The target is the putative pre-16S rRNA nuclease of Symbiobacterium thermophilum.

Target sequence: MRIGGLDVGEKTIGVALSDELGLTAQALEVIRRRSLEQDLARLDEIARHYGVVRWVVGMPRNMNGTYGPRAELTRAFMERLAGHSGLPVEAWDERLSTMAAERVLLEADVSRARRRKVIDKMAAAVILQGYLDARAARPPESFV

Starting minibinder sequence: NVSGLSRAERMLAILAIAAEIIESGDKKEMEKKFKKYSKLLKELADGFTEKTIASIFRILFNDLEKEGDDKKVKALKKLYKKFIKLIQ

Structure prediction before any mutation:
Amino acid sequence: MRIGGLDVGEKTIGVALSDELGLTAQALEVIRRRSLEQDLARLDEIARHYGVVRWVVGMPRNMNGTYGPRAELTRAFMERLAGHSGLPVEAWDERLSTMAAERVLLEADVSRARRRKVIDKMAAAVILQGYLDARAARPPESFV
Amino acid sequence: NVSGLSRAERMLAILAIAAEIIESGDKKEMEKKFKKYSKLLKELADGFTEKTIASIFRILFNDLEKEGDDKKVKALKKLYKKFIKLIQ
Repeated sequence: MRIGGLDVGEKTIGVALSDELGLTAQALEVIRRRSLEQDLARLDEIARHYGVVRWVVGMPRNMNGTYGPRAELTRAFMERLAGHSGLPVEAWDERLSTMAAERVLLEADVSRARRRKVIDKMAAAVILQGYLDARAARPPESFV
Repeated sequence: NVSGLSRAERMLAILAIAAEIIESGDKKEMEKKFKKYSKLLKELADGFTEKTIASIFRILFNDLEKEGDDKKVKALKKLYKKFIKLIQ
């Protein structure tokens, strides 16, 4: 039983999966968005095949840390996903601006092909890993 | 300048630089690129634990194993050891 991680964009949805212990994230695929119904159907196929028991969705923020229209679209997607799948859906509220990361890489002269390949493919895995690490780091006293 | 990057943004940047360093799989080329990026890697990893660095590298390990790229997997294992020494 695994935790799924999602990076929901305008044109794509990045998908990552945890291992069965909920410790490590792995990039699975990037869904090319068509319609909401088709997107949700693909996520159902993944959830059924891999045994996904919850979705963690990265909450997009502007570079200054504020929420904008993309956050509202993400919340709407999360509501539809929860209703459609019947699975728990949780927001992970940590900023991941691919533009901010890409700027640093560009200034460091990292190749364009490397930046695009890694950023597009790994963003969901990075989101999911942050969630898993935060769960593991919770103080024991807060749970006893 | 890495100031203002989130934890996730720093993780993603480290992933991209690691992929760049191991691209050729050649030891001499990797050493040259590691030296080139060592200061930036240290800045990006500031405040990260060894567990966090291991998590970053595991994401890339899993992707390379899925692709069946044994040469890059071996190179990434070597880079991981150099990276851990860098941040100590």

All structures and changes in binding described here are computational predictions, and none has been measured in the laboratory.

The A13V variant is predicted to leave the binder better able to bind the target. Ala13, in the binder's first helix, only grazes target Leu105, whereas valine packs against Ala101, Val104 and Leu105. Its extra methyl groups probably fill spare room on this hydrophobic patch. The variant becomes the template, the design on which further mutations are made.

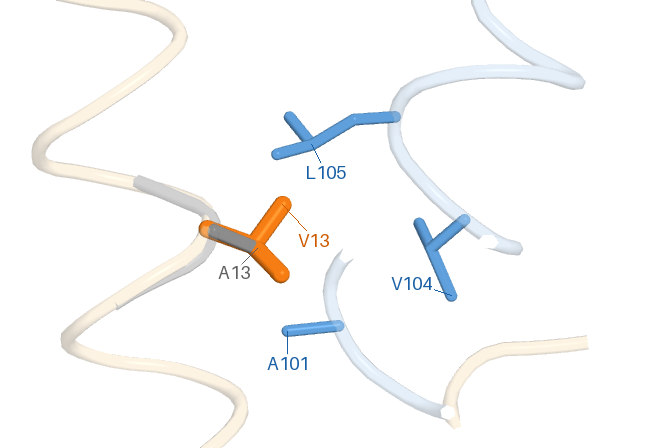
A13V beside target Ala101, Val104 and Leu105, with the old side chain in gray, the new one in orange and target residues in blue. Here and below, any dashes link polar atoms that lie close in one sampled model; the discussion ignores those that don't recur across predictions.

The D63Y variant gains predicted affinity. Asp63, in the binder's third helix, lies against target Lys121 and Met122 and forms a salt bridge with the lysine. Tyrosine gives up the bridge, keeps the packing and also reaches Lys117. Lysine has a long hydrocarbon stem, and covering such stems with a ring may be worth more than an exposed charge pair. D63Y joins the template.

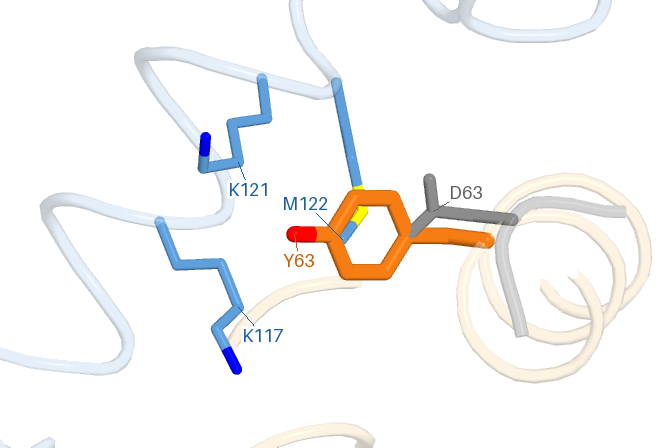
D63Y with target Lys117, Lys121 and Met122.

N62S is classed as affinity-neutral in the prediction. Asparagine and serine at this third-helix position both rest on target Gln26, so the smaller polar side chain appears sufficient. The template keeps Asn62.

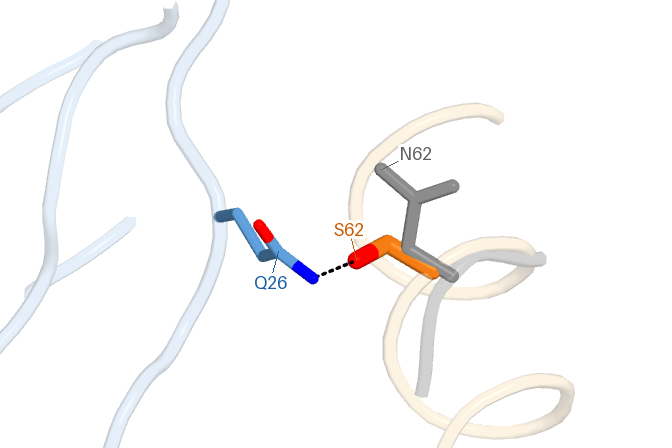
N62S with target Gln26.

The E20D+E23Y variant is expected to bind less well. In the binder's first helix, Glu20 and Glu23 each form a salt bridge with target Arg114, and Glu20 also hydrogen-bonds to the side chain and backbone of Ser111. The shorter aspartate loses its bridge and the backbone bond, while Tyr23 touches Arg114 without pairing with its charge. Leaving the arginine without these partners is a plausible cause, though binder Tyr37 also loses hydrogen bonds. Neither mutation is retained.

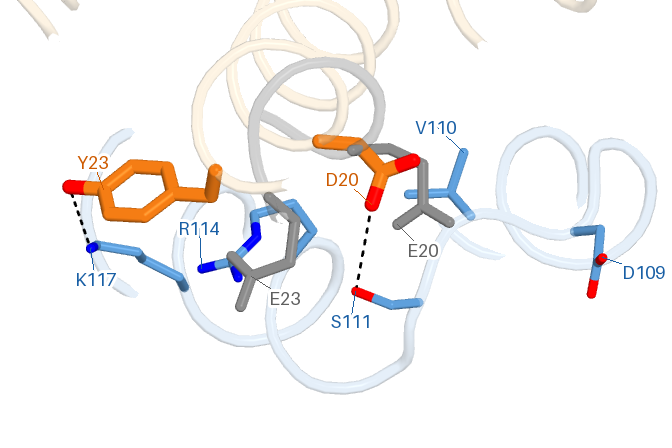
E20D+E23Y with target Asp109, Val110, Ser111, Arg114 and Lys117.

The K36E variant keeps about the same predicted affinity. Lys36, in the binder's second helix, forms a salt bridge with target Asp109, while glutamate makes no lasting contact. Since even charge reversal is tolerated, this bridge probably contributes little. The template is unchanged.

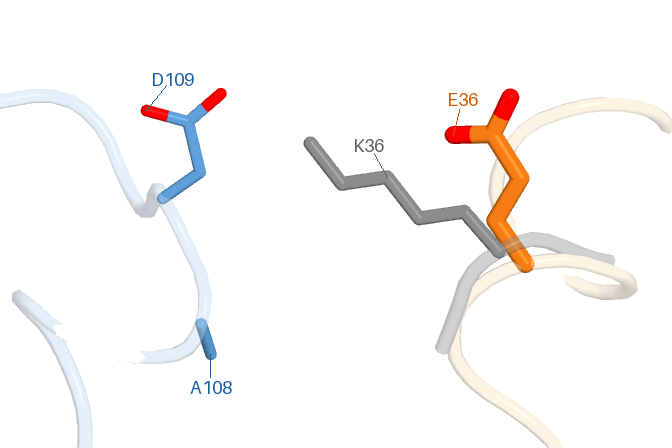
K36E with target Ala108 and Asp109.

For E23Y+S55L, the computed effect on affinity is neutral. Tyr23 again gives up the salt bridge but packs on target Arg114, and here it hydrogen-bonds to Lys117. Leu55, in the third helix, rests on target Gln129 as serine does. This tolerance casts suspicion on E20D in the earlier pair, although S55L could be masking a cost. The template stays as it is.

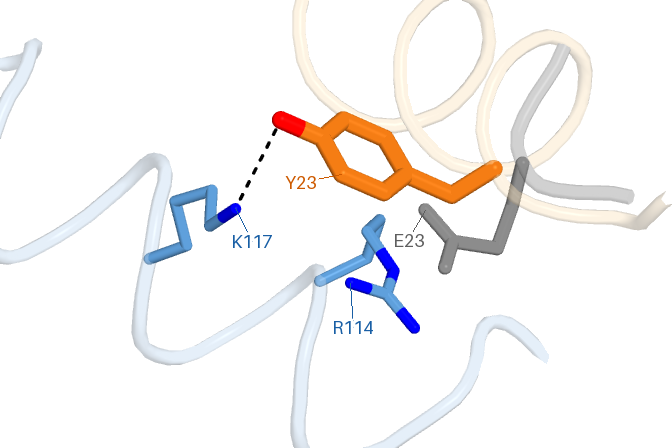
E23Y with target Arg114 and Lys117.

The I17Y variant is predicted to be far less able to bind. Ile17, in the first helix, only brushes target Leu105 and Val110. Tyrosine packs on Leu105 and Ala108 and hydrogen-bonds to the backbone of Val104, but binder Leu12 shifts its contacts and binder Ala19 loses target Arg114. The ring may be too bulky for the helix to sit as before. Ile17 stays.

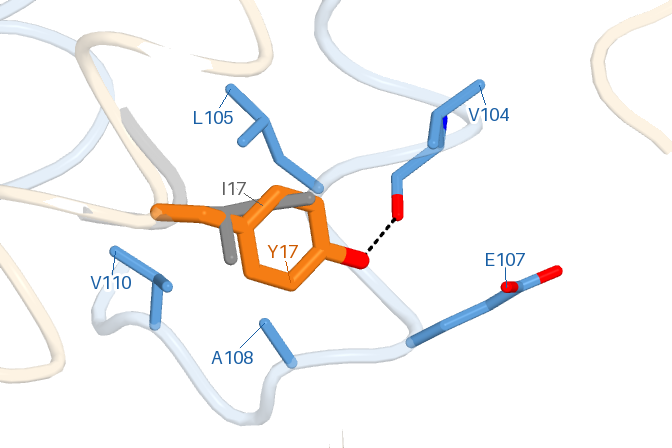
I17Y with target Val104, Leu105, Glu107, Ala108 and Val110.

The I17V+I59V variant loses predicted affinity. Val17 makes the same glancing contacts as isoleucine. The larger change is in the third helix, where Ile59 packs on target Met122, Ala125 and Val126, but valine meets only Gln129. Lost hydrophobic packing is the likely cost, though this pair cannot separate the mutations. Both are discarded.

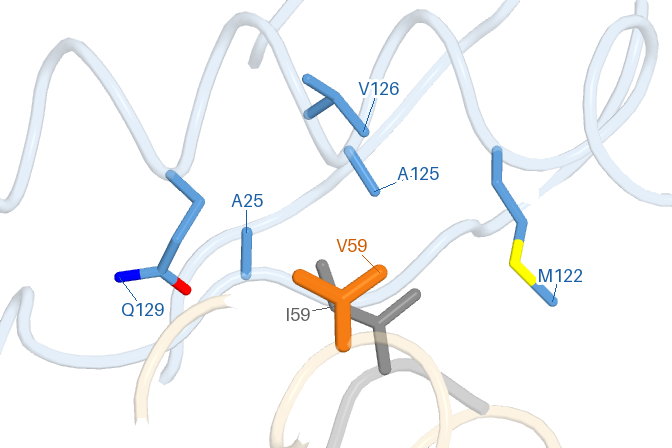
I59V with target Ala25, Met122, Ala125, Val126 and Gln129.

A19L is rated affinity-neutral by the calculation. Ala19, in the first helix, touches target Arg114. Leucine adds contact with Lys117, and binder Glu23 gains a salt bridge to that lysine. There seems to be room for a larger residue here but little reward, and alanine remains.

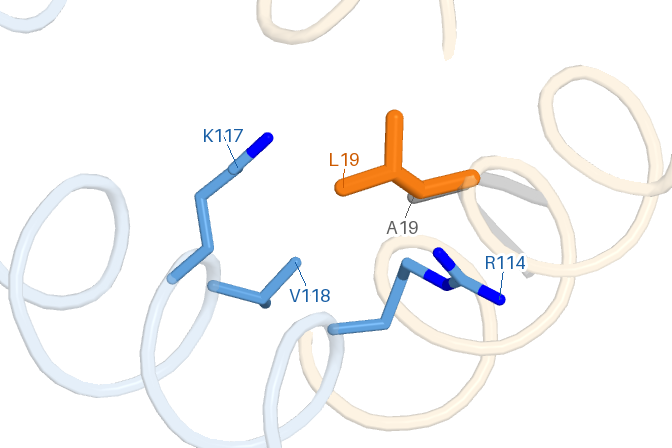
A19L with target Arg114, Lys117 and Val118.

The A16F variant is expected to leave the binder less able to bind. Ala16 sits in the first helix against target Leu105 and Val118, and phenylalanine extends to Arg115 and Ile119 as well. Meanwhile, binder Leu12 loses Val118, binder Glu20 loses a hydrogen bond to Ser111, and binder Leu60 loses Met122. The ring probably acts as a wedge, making its own contacts at the expense of others. It is not adopted.

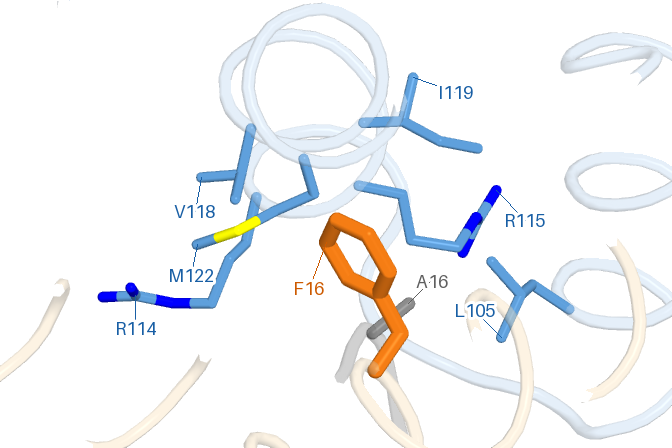
A16F with target Leu105, Arg114, Arg115, Val118, Ile119 and Met122.

The A16K+E23A variant loses a great deal of predicted affinity. Lys16 keeps target Leu105 and hydrogen-bonds to the backbone of Arg115, but gives up Val118. Ala23 cannot form the salt bridge and scarcely reaches Arg114. A long, positive side chain in a tight hydrophobic site beside arginines is probably unfavorable, though the loss at position 23 may contribute. The template keeps Ala16 and Glu23.

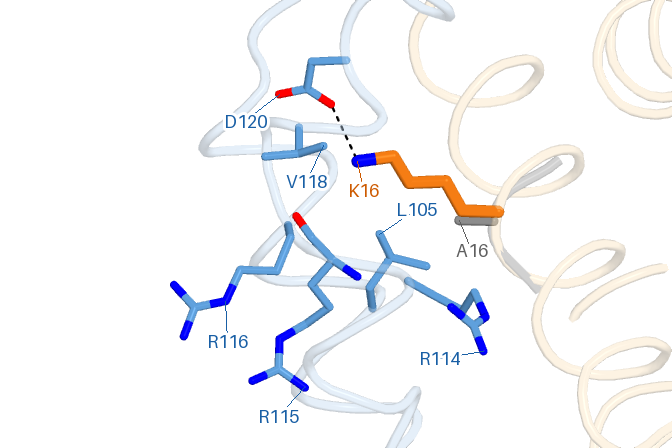
A16K with target Leu105, Arg114, Arg115, Arg116, Val118 and Asp120.

K72G is predicted to be affinity-neutral. Lys72, in the binder's fourth helix, lies near the like charge of target Lys117, and glycine has no persistent contact. Any repulsion is apparently too weak to matter, and the template is unchanged.

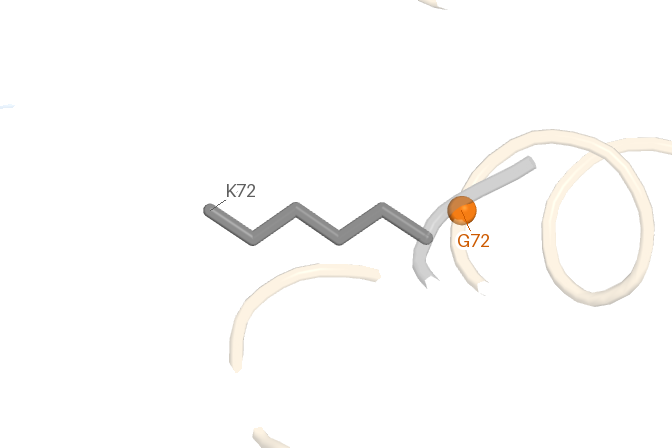
K72G, with no target residue close enough to be drawn.

The A8S+S55A variant is expected to bind about as well as the template. Ala8, early in the first helix, packs on target Leu96. Serine keeps this contact and adds packing and a hydrogen bond with Glu94, while Ala55 still touches Gln129. The new bond may merely replace one with water. Neither mutation is carried forward.

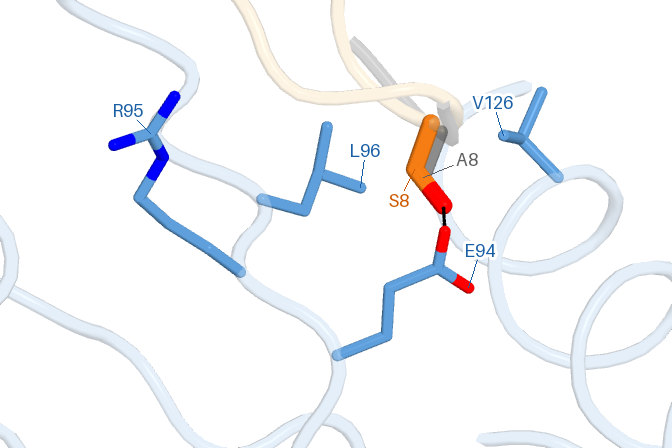
A8S with target Glu94, Arg95, Leu96 and Val126.

The E9L+E20A variant suffers a large loss of predicted affinity. Glu9, in the first helix, packs on target Leu96 and Ser97 and hydrogen-bonds to the Ser97 backbone. Leucine trades the Ser97 contacts for Ala100 and Ala101. Ala20 loses the bonds to Ser111 and Arg114, and binder Leu12 and Ala16 both lose Val118. Removing polar anchors at separate points probably unseats the helix, though each mutation's share is unknown. Both glutamates stay.

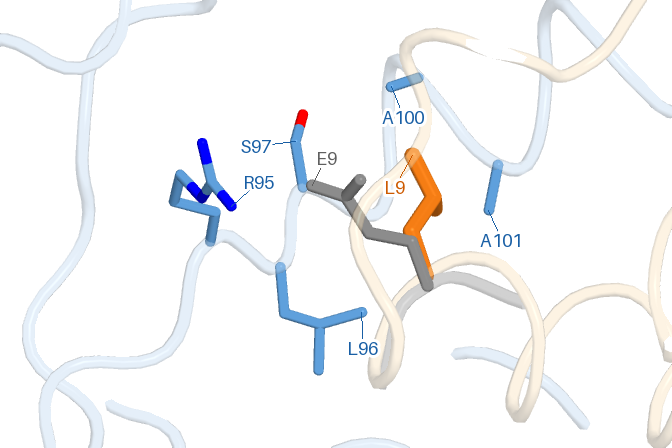
E9L with target Arg95, Leu96, Ser97, Ala100 and Ala101.

The prediction marks R58N+Y63Q as affinity-reducing. Arg58, in the third helix, packs on target Thr24, which asparagine only skims here. Gln63 keeps Met122 but loses the tyrosine's packing on Lys117 and Lys121. This fits the proposed value of the ring, without isolating it. The pair is set aside.

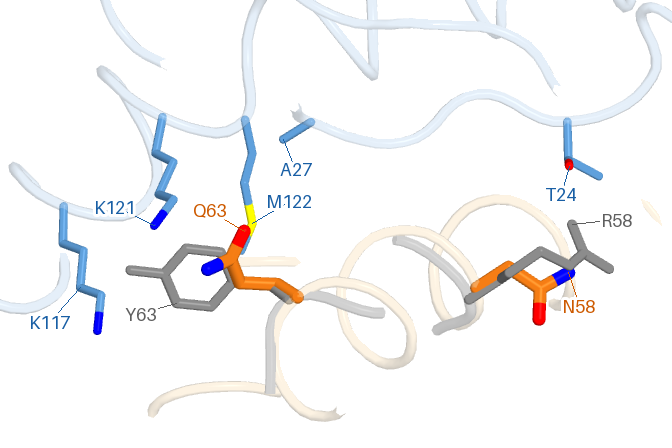
R58N+Y63Q with target Thr24, Ala27, Lys117, Lys121 and Met122.

The I59V variant is predicted to be less able to bind. Valine again leaves target Met122, Ala125 and Val126 for Gln129, and a new hydrogen bond from binder Ser55 to target Asp133 does not make up the difference. I59V alone therefore suffices for a loss, probably because valine is too short to reach the hydrophobic patch. Ile59 is kept.

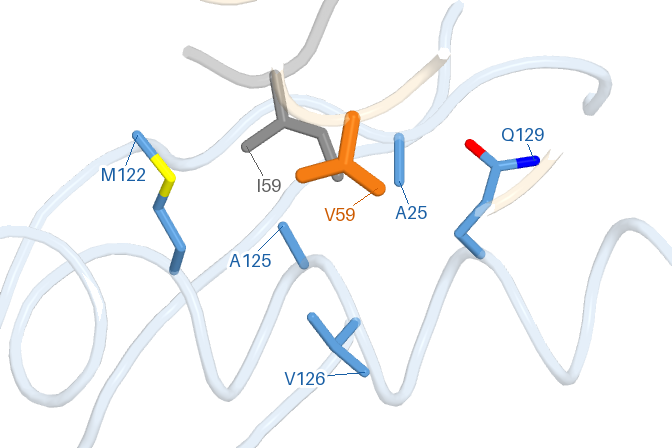
I59V with target Ala25, Met122, Ala125, Val126 and Gln129.

The L15I+R58N variant gains predicted affinity. Leu15, in the first helix, packs on target Val118 and Met122. Isoleucine keeps only Val118, but binder Leu12 now also reaches Ile119 and Met122. Asn58 packs on Thr24, as arginine does. The altered branching at position 15 may let Leu12 settle more closely, but the contacts give no firm explanation and neither mutation can be credited alone. Both enter the template.

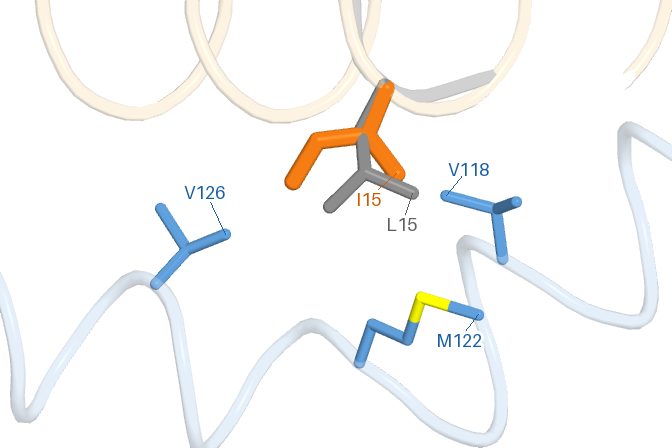
L15I with target Val118, Met122 and Val126.

I59L+E67R is computed to be affinity-reducing. Leu59 keeps target Ala125 and Val126 and adds Ala25 and Gln129, but loses Met122, as does binder Leu60. Farther along the third helix, Glu67 barely meets target Lys117, and arginine places a like charge near it. Poorer packing, repulsion or both could be responsible. The template is unchanged.

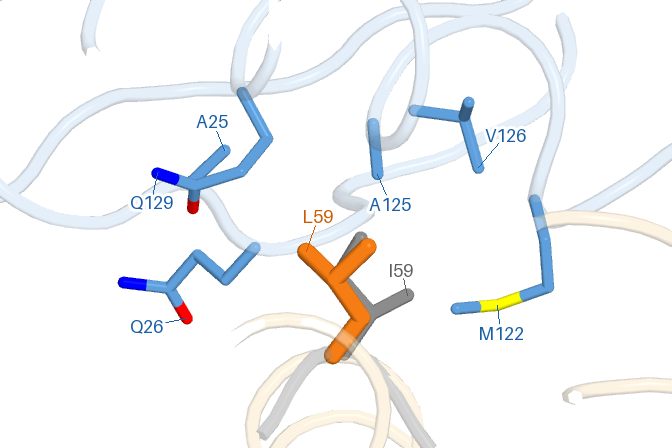
I59L with target Ala25, Gln26, Met122, Ala125, Val126 and Gln129.

The best design carries A13V+L15I+R58N+D63Y. It is predicted to bind far better than the starting design, and its interface is modelled with confidence.

Final sequence: NVSGLSRAERMLVIIAIAAEIIESGDKKEMEKKFKKYSKLLKELADGFTEKTIASIFNILFNYLEKEGDDKKVKALKKLYKKFIKLIQ

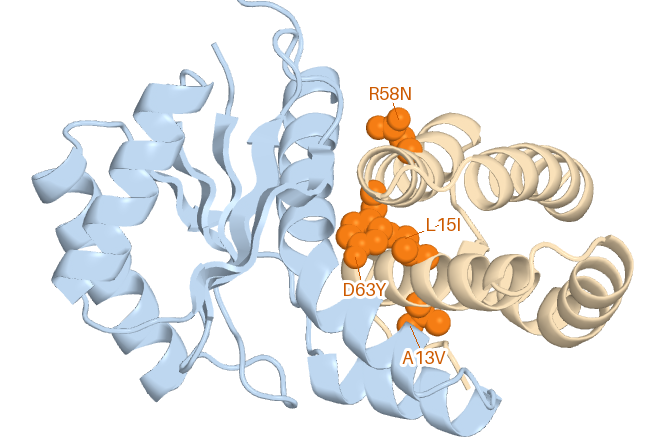
The final complex, with the target in pale blue, the binder in pale orange and side chains that differ from the start as orange spheres.

Against this target, the predictions favor closely fitted hydrophobic side chains on the binder's first and third helices. Val13 covers target Ala101, Val104 and Leu105, while Leu12, Ile15 and a small Ala16 gather around target Val118. Ile59 fits target Met122, Ala125 and Val126, and aromatic Tyr63 lies over Lys117, Lys121 and Met122.

Around this core, the predictions favor keeping binder Glu9 against target Arg95 and Ser97, and Glu20 against Ser111 and Arg114, although neither is tested alone. Binder positions 8, 19, 23, 36, 55, 62 and 72 tolerate at least some substitution, with no net gain. The changes to avoid are bulky residues at 16 or 17, a shorter side chain at 59 and, less certainly, loss of the anchoring glutamates or added positive charge facing the target's arginines and lysines. A new contact appears to help only when the rest of the interface stays well seated.